# Designing a minibinder for a bacterial sensory transduction regulator

The target is a bacterial sensory transduction regulator from Actinomycetes.

Target sequence: MSTTDTPPVTLDRVTEAVQAVGFIPFVSATGQVAAILPNRTVRIAVPEGHPVQGVADYPRFFDPSHADEIASALRRLNASTYLPKVTSAITDTGSIALHLQHTFNWVVGATDAQVNAEVSQFIMASISMMNQLDIMFPDQWTKEAANA

Starting binder: MAAEFLRKNMSKWMEEALEIAEDYFGDELTDEQAEQFLEALAKVMPEPDPKKAQKAIAEFIESLR

The two are predicted to dock like this:
């Protein structure tokens, strides 16, 4: 049970934290807060009865012929990065998609300072990781390059 | 990048941004609104200041209300 010192982390408090750290929030009816930046999106989901999840979808799809190289690079990146963690998945069309994810430990509540700091950390670290992914993986590995 | 090319080859980022906007409104955008939104996204891509770009995107989303 949360206390007055660490009140429950609600959708409204996450929305306020996103705004307080300098991003413009878009709130869904389904309990997500999102921010849109050039070539980047980040989301924080506040699901009923589950921990708050930060997620970001990396905006490039890769050709599966590079799966081993991508998997190796993601393992190294995850080993050197506290948060977020990056995973890969095969899409229904057979391309490789990358997902960034972090689980916030707020089940017992959090102060505003904790929420603000951890939201800021998630968003900034996710953008930084996606900037690194842009550098690490050549455009020639993408499905879009095969269509050019 | 031309708006017609963007509609034919909508990027993953543009798809995500459109989904966020539709979730925010609680309804799908019309074809015209979606096209205008994609054109707005293309216009902000070259903006070097991320805060200005973010604000421009958000202002455009609100203008569709």
């Amino acid at each position: 049970m949360s206390t007055t010192d660490t009140p429950p982390v609600t959708l409204d408090r996450v929305t306020e934290a996103v705004q307080a750290v300098g991003f413009i929030p878009f709130v869904s009816a389904t309990g997500q807060v999102a921010a849109i930046l050039p070539n980047r999106t980040v989301r924080i989901a506040v699901p009923e009865g589950h921990p708050v999840q930060g997620v970001a979808d990396y905006p490039r799809f890769f050709d599966p012929s590079h799966a081993d190289e991508i998997a190796s690079a993601l393992r190294r990146l995850n080993a050197s990065t506290y948060l977020p963690k990056v995973t890969s998945a095969i899409t229904d069309t057979g391309s490789i998609a990358l997902h960034l994810q972090h689980t916030f430990n707020w089940v017992v509540g959090a102060t505003d300072a904790q929420v603000n700091a951890e939201v800021s950390q998630f968003i900034m670290a996710s953008i930084s990781m996606m900037n690194q992914l842009d550098i690490m993986f050549p455009d020639q590995w993408t499905k879009e390059a095969a269509n050019a | 990048m031309a708006a017609e090319f963007l509609r034919k080859n909508m990027s993953k980022w543009m798809e995500e941004a459109l989904e966020i906007a539709e979730d925010y409104f609680g309804d799908e955008l019309t074809d015209e609104q979606a096209e205008q939104f994609l054109e707005a996204l293309a216009k902000v891509m070259p903006e070097p200041d991320p805060k200005k770009a973010q604000k421009a995107i958000a202002e455009f989303i609100e203008s569709l209300r």

All structures and binding effects here are model predictions, and experiments might show something different.

## Binder helix 2 against the target

Q: Binder Lys12 lies against target Tyr58, Pro59 and Phe61, Trp13 covers target Leu37 to Arg40, and Asp23 pairs with target Arg43. What happens with glycine in place of Lys12, tyrosine in place of Trp13 and glutamate in place of Asp23?

A: The mutant ranks about the same, so the starting binder remains the parent sequence. Glycine gives up most of lysine's contacts, tyrosine reaches further to target Ile36 and Thr41, and glutamate keeps the salt bridge. Gains and losses may cancel.

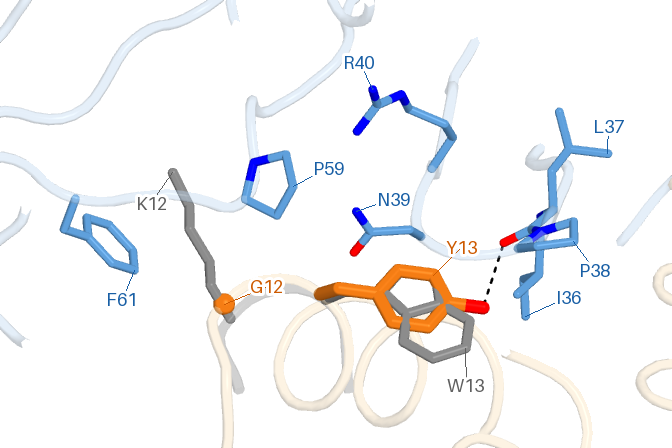
Tyrosine at binder position 13 and glycine at 12 near target Leu37, Pro59 and Phe61, with old side chains gray, new ones orange and target residues blue. Only one of the repeated predictions is pictured each time, with dashes for its possible hydrogen bonds; the description keeps to bonds found in a majority of the models.

Q: Binder Trp13 hydrogen-bonds to the backbone of target Leu37 and Arg40, while Glu16 pairs with target Arg43. What about phenylalanine in place of Trp13 and serine in place of Glu16?

A: Predicted affinity is lower. Phenylalanine packs broadly but has no side-chain hydrogen-bond donor, and serine touches only target Thr41. Either loss of polar contact could be responsible.

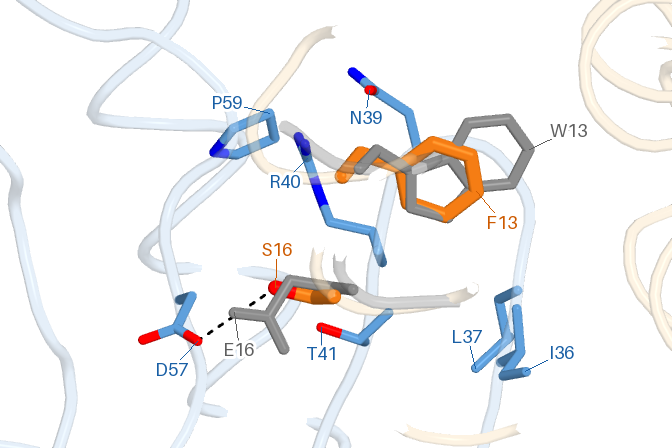
Phenylalanine at binder position 13 and serine at 16, with target Leu37, Arg40 and Thr41.

Q: Binder Glu16 and Glu19 both form salt bridges with target Arg43, and Ile61 touches target Phe26. How does a mutant fare with asparagine in place of Glu16, arginine in place of Glu19 and valine in place of Ile61?

A: The predicted effect is neutral, and the parent sequence stays. Both salt bridges go, while valine still reaches Phe26. Position 16 also stops holding a negative charge near target Asp57, which may offset the loss.

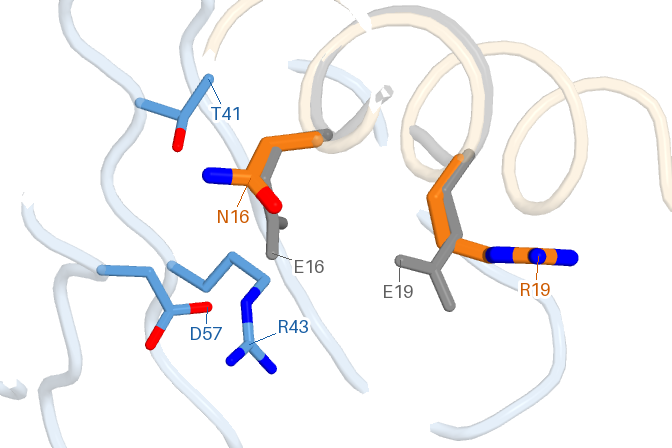
Asparagine at binder position 16 and arginine at 19, with target Thr41, Arg43 and Asp57.

## The surface around target Phe26 and Ile36

Q: Binder Ala17 sits against target Ile36, Ile61 rests on target Phe26, and Glu62 grazes that ring. What follows from isoleucine in place of Ala17, valine in place of Ile61 and phenylalanine in place of Glu62?

A: The mutant ranks far worse, and no reliable bound arrangement emerges. Valine was tolerated in the previous mutant, so suspicion falls on the other substitutions. Isoleucine may be too bulky for the space alanine fills.

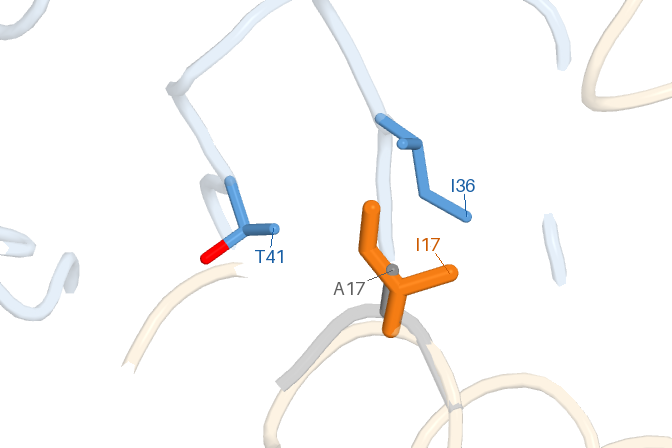
Isoleucine at binder position 17, with target Ile36 and Thr41.

Q: Binder Ile20 nestles among target Phe26, Ala34, Ile36, Thr41 and Arg43. Asp23 pairs with that arginine, and Ile61 touches Phe26. What about arginine in place of Ile20, glutamate in place of Asp23 and glutamine in place of Ile61?

A: This is a much poorer predicted binder, with no dependable placement on the target. Polar side chains probably suit this greasy patch badly, and arginine would bring a positive charge close to target Arg43.

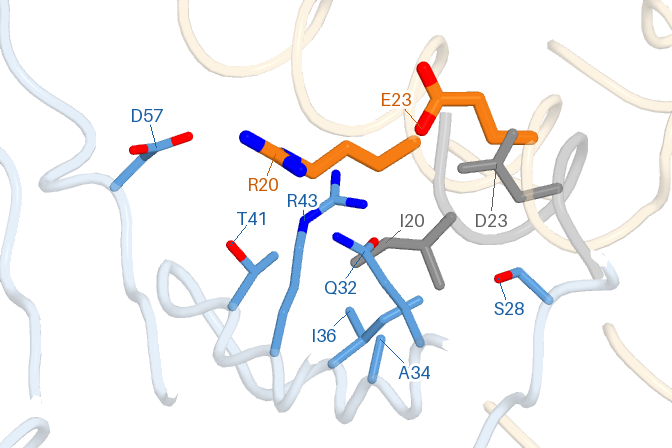
Arginine at binder position 20 and glutamate at 23, laid onto the parent sequence's pose near target Ala34, Ile36 and Arg43.

Q: Binder Trp13 covers target Leu37 to Arg40, while Ile20 and Ile57 both touch target Ile36. What is the effect of serine in place of Trp13, tryptophan in place of Ile20 and tyrosine in place of Ile57?

A: Predicted affinity is far lower, and the binder's position becomes uncertain. The mutant removes a broad ring at one site and may crowd Ile36 with large rings at the others.

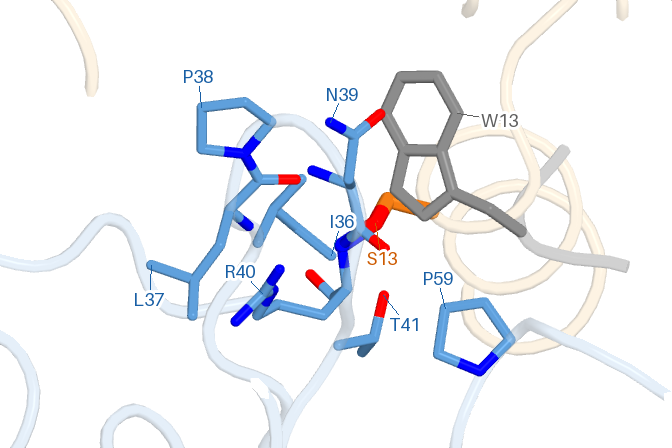
Serine at binder position 13, with target Ile36 to Thr41 and Pro59.

## Binder position 13 and the target's Pro38 loop

Q: Binder Trp13 bonds to the backbone of target Leu37 and Arg40, whereas Phe25 makes no lasting target contact. What happens with tyrosine in place of Trp13 and leucine in place of Phe25?

A: The modelled interface improves, and this mutant becomes the parent sequence. Tyrosine spans target Ile36 to Thr41 and hydrogen-bonds to the backbone of Leu37 and Asn39. Binder Gln54 also gains contact with Leu37. A ring with a hydroxyl seems well suited to this exposed backbone, though Leu25, still away from the target, could contribute indirectly.

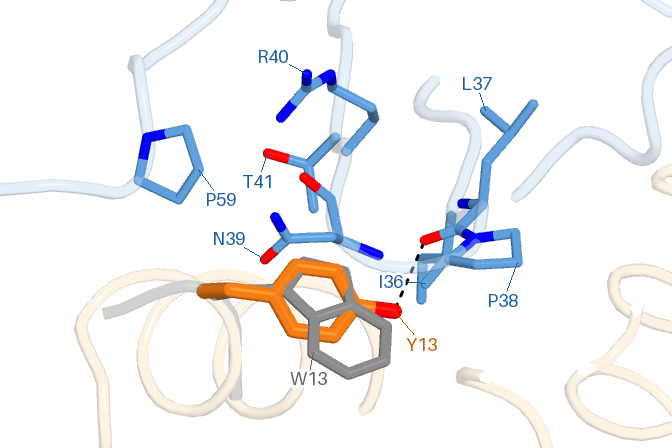
Tyrosine at binder position 13, with target Ile36 to Thr41 and Pro59.

Q: Binder Tyr13 now covers that loop, Asp23 only brushes the target near Ala29 and Arg43, and Leu41 grazes target Ile36. What about lysine in place of Tyr13, valine in place of Asp23 and asparagine in place of Leu41?

A: The predicted effect is strongly negative. Valine meets target Ala29 and asparagine bonds to the backbone of target Asn39, but lysine hardly engages the loop. The new contacts probably cannot make up for the missing ring.

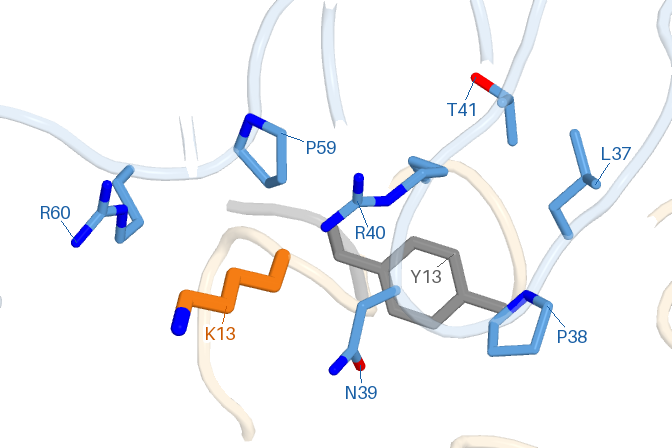
Lysine at binder position 13, with target Leu37 to Thr41 and Pro59.

Q: Binder Tyr13 both covers and hydrogen-bonds to the loop, and Tyr24 leans on target Phe26. How does a mutant fare with leucine in place of Tyr13 and isoleucine in place of Tyr24?

A: It ranks far worse and has no trustworthy docked structure. Both new side chains are hydrophobic, so a flat ring or its hydroxyl may matter at one or both sites.

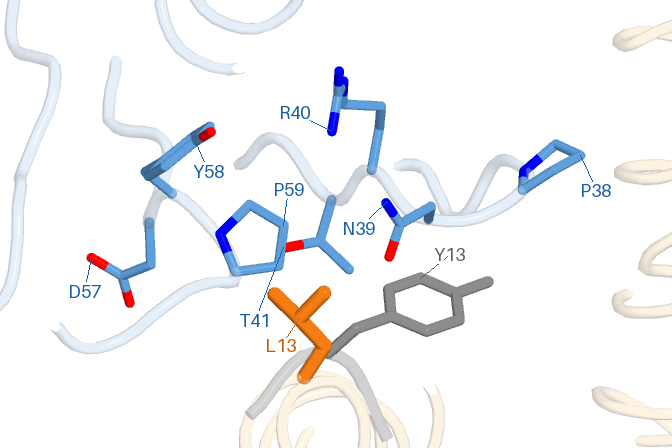
Leucine at binder position 13, laid onto the parent sequence's pose near target Pro38, Asn39 and Arg40.

## Where the binder's helices share the interface

Q: Binder Glu16 touches target Thr41 and pairs with Arg43, Ile57 contacts target Ile36, and Ile61 contacts target Phe26. What follows from aspartate in place of Glu16, tyrosine in place of Ile57 and leucine in place of Ile61?

A: The modelled interface deteriorates sharply. Aspartate loses the salt bridge yet remains near the like charge of target Asp57. Tyr57 and Leu61 keep their partners, but binder Tyr13 and Met45 lose target Pro38. Repulsion and disturbed packing may both contribute.

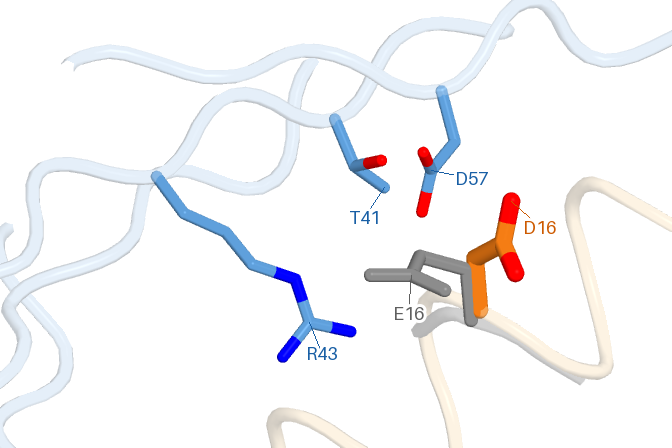
Aspartate at binder position 16, with target Thr41, Arg43 and Asp57.

Q: Binder Met45 lies against target Pro38 and Asn39, and Ile57 against target Ile36. What about leucine in place of Met45 and glutamine in place of Ile57?

A: Predicted affinity is much lower. Leucine preserves methionine's contacts, whereas glutamine scarcely reaches Ile36. Lost hydrophobic packing at position 57 is the likelier cause.

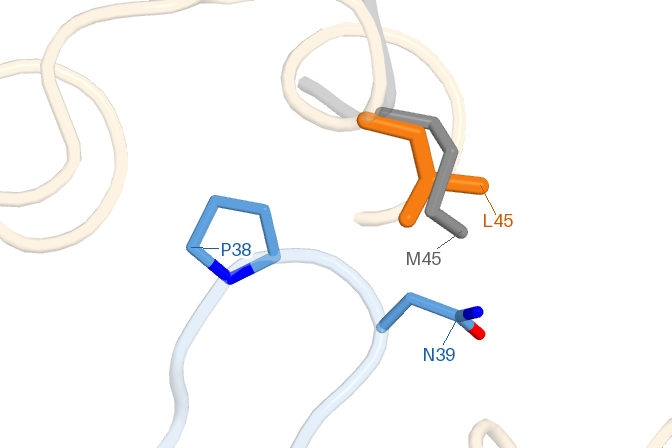
Leucine at binder position 45, with target Pro38 and Asn39.

Q: Binder Lys12 bonds to the backbone of target Tyr58, Tyr13 bonds to the Pro38 loop, and Ala58 touches target Ile24 and Phe26. What happens with leucine in place of Lys12, phenylalanine in place of Tyr13 and valine in place of Ala58?

A: The mutant is a far poorer predicted binder. Leucine lies along target Pro59 to Phe61, and phenylalanine and valine keep the earlier packing. However, the hydrogen bonds from positions 12 and 13 vanish, and packing alone appears insufficient.

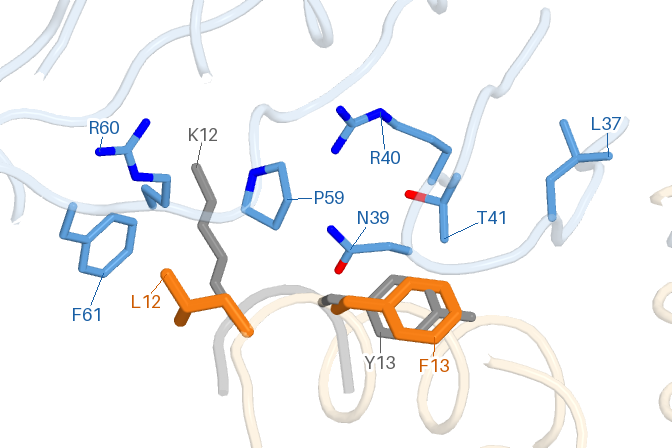
Phenylalanine at binder position 13 and leucine at 12, with target Leu37, Asn39, Pro59 and Phe61.

Q: Binder Tyr13 and Met45 both contact target Pro38 and Asn39, and Ile57 contacts target Ile36. What is the effect of glutamine in place of Tyr13, alanine in place of Met45 and leucine in place of Ile57?

A: It is strongly negative in the prediction. Glutamine bonds to the backbone of target Leu37, Arg40 and Thr41, and leucine spans target Ile36 to Pro38. Yet position 13 loses Ile36, and alanine hardly reaches the loop. Hydrogen bonds seem unable to replace that coverage.

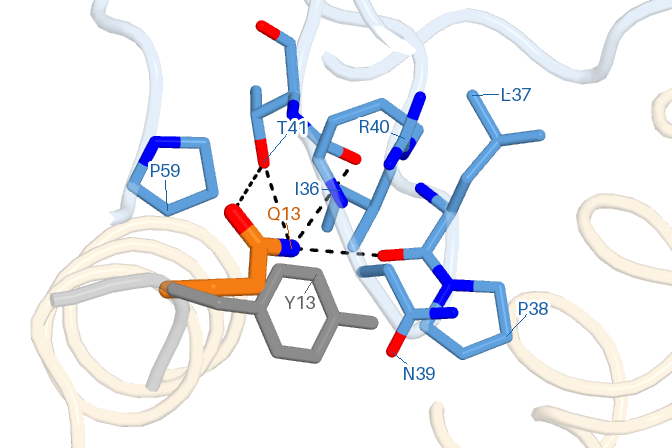
Glutamine at binder position 13, with target Ile36 to Thr41 and Pro59.

Q: Binder Lys12 runs beside target Tyr58 and Pro59, while Ile20 and Ile57 share target Ile36. What about phenylalanine in place of Lys12, methionine in place of Ile20 and phenylalanine in place of Ile57?

A: The mutant ranks far worse, without a credible binding mode. No contacts are available to explain this, though the patch around Ile36 may need a particular shape as well as hydrophobicity.

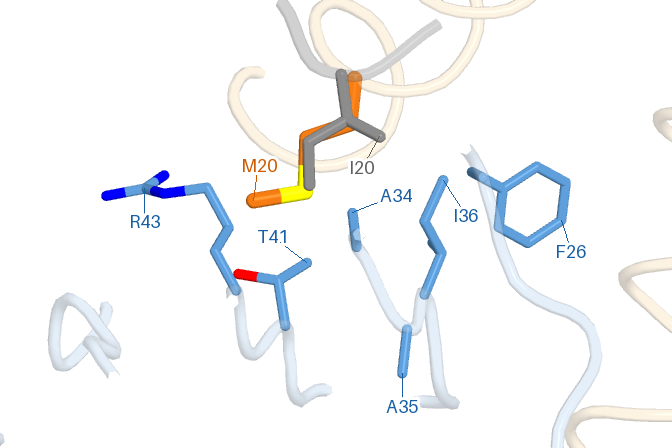
Methionine at binder position 20, with target Phe26, Ala34, Ile36 and Arg43.

## Around target Asn39 and Asp57

Q: Binder Glu16 pairs with target Arg43 but sits near target Asp57. Met45 touches target Pro38 and Asn39, and Pro46 has no stable contact. What happens with threonine in place of Glu16, arginine in place of Met45 and tyrosine in place of Pro46?

A: Predicted affinity is higher, and all three substitutions enter the parent sequence. Threonine hydrogen-bonds to Asp57, arginine bonds to Asn39 through backbone and side-chain contacts, and tyrosine rests against Asn39. Binder Lys12 and Tyr13 also gain backbone bonds to target Pro59. Exchanging repulsion for a hydrogen bond plausibly helps, but the credit cannot be divided.

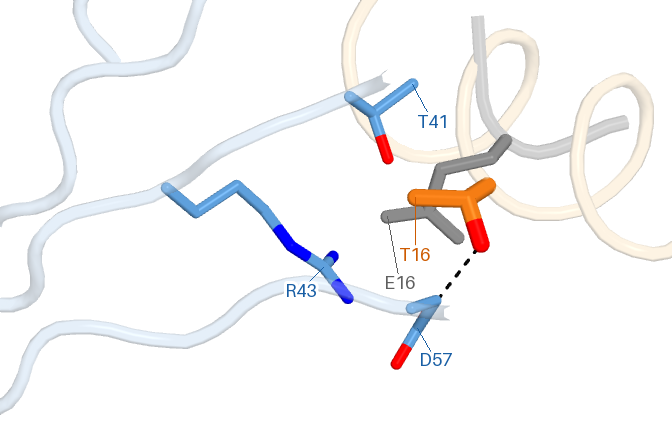
Threonine at binder position 16, with target Thr41, Arg43 and Asp57.

Q: Binder Tyr13 covers target Ile36 to Thr41, and Thr16 bonds to target Asp57. How does a mutant fare with tryptophan in place of Tyr13 and proline in place of Thr16?

A: The modelled interface deteriorates severely. Tryptophan leaves the loop for target Pro59, Arg60 and Trp141, proline loses Asp57, and binder Lys12 loses several contacts. Since tryptophan fitted the starting binder, proline distorting helix 2 is a likely explanation.

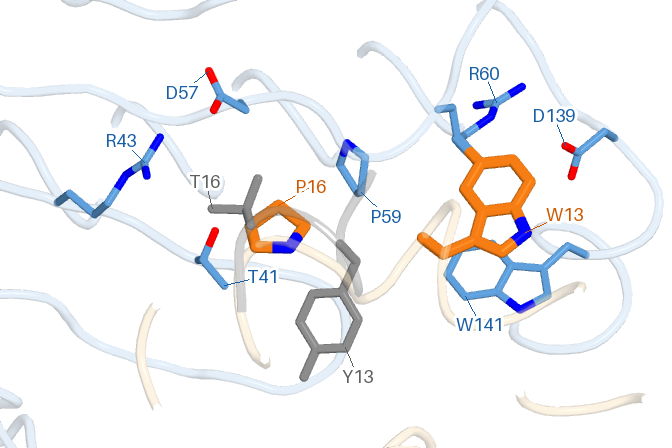
Tryptophan at binder position 13 and proline at 16, with target Thr41, Asp57, Pro59 and Trp141.

## The rim of the interface

Q: Binder Ser11 skims target Pro59, Phe61 and Glu144, Asp23 skims target Ser28, Ala29 and Gln32, and Pro50 rests on target Pro38. What about threonine in place of Ser11, glutamate in place of Asp23 and serine in place of Pro50?

A: Predicted affinity is essentially unchanged, and the parent sequence is kept. All three new residues make only glancing contact, and binder Tyr46 loses target Asn39. These peripheral contacts seem to contribute little.

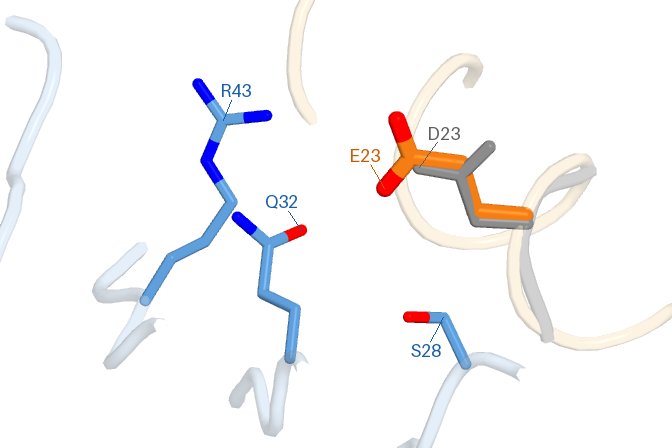
Glutamate at binder position 23, with target Ser28, Gln32 and Arg43.

Q: Binder Glu15 just reaches target Phe61, and Asp23 lies loosely by target Ser28 and Gln32. What follows from glutamine in place of Glu15 and glutamate in place of Asp23?

A: The mutant ranks level with the parent sequence and is not carried forward. Glutamine stays marginal, and glutamate approaches target Arg43 without a steady salt bridge, which may explain why little changes.

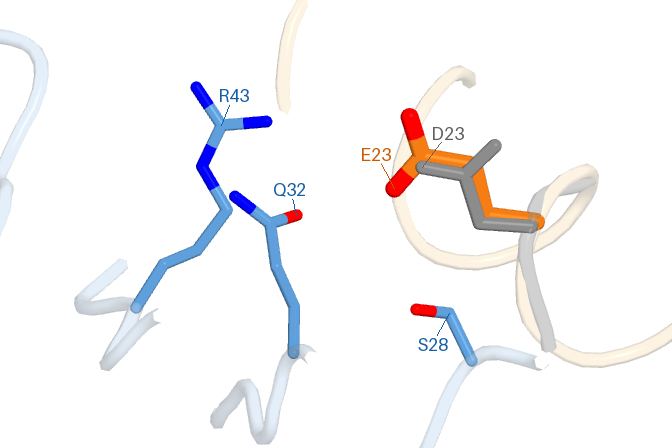
Glutamate in place of binder Asp23, near target Ser28, Gln32 and Arg43.

## What the target wants from a binder

The best design carries Tyr13, Thr16, Leu25, Arg45 and Tyr46. It ranks better than the starting binder, and its interface is predicted with confidence.

Final binder: MAAEFLRKNMSKYMETALEIAEDYLGDELTDEQAEQFLEALAKVRYEPDPKKAQKAIAEFIESLR

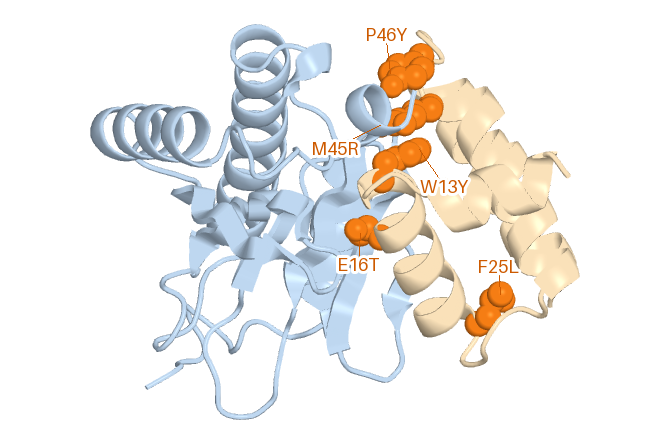
The final complex, with the target pale blue, the binder pale orange and side chains that differ from the start as orange spheres.

The predictions favor a ring that can donate a hydrogen bond at binder position 13, with tyrosine covering target Ile36 to Thr41. Beside it, they favor Lys12 along target Asp57 to Pro59 and an uncharged threonine at 16 bonding to Asp57. Binder Arg45 and Tyr46 add contacts with target Asn39.

On the hydrophobic patch around target Ile24, Phe26 and Ile36, they favor keeping alanine at binder positions 17 and 58, isoleucine at 20 and 57, tyrosine at 24, and isoleucine or valine at 61. Binder Gln54 secures the edge by bonding to the backbone of Ile24. Rim positions 11, 15, 23 and 50 accept the modest changes tried, and the salt bridges to target Arg43 appear negotiable.

The predictions argue against losing the ring or its donor at binder position 13, placing aspartate or proline at 16, and putting polar or bulkier side chains at 20 and 57. Because every mutant combines substitutions, each of these preferences is an inference.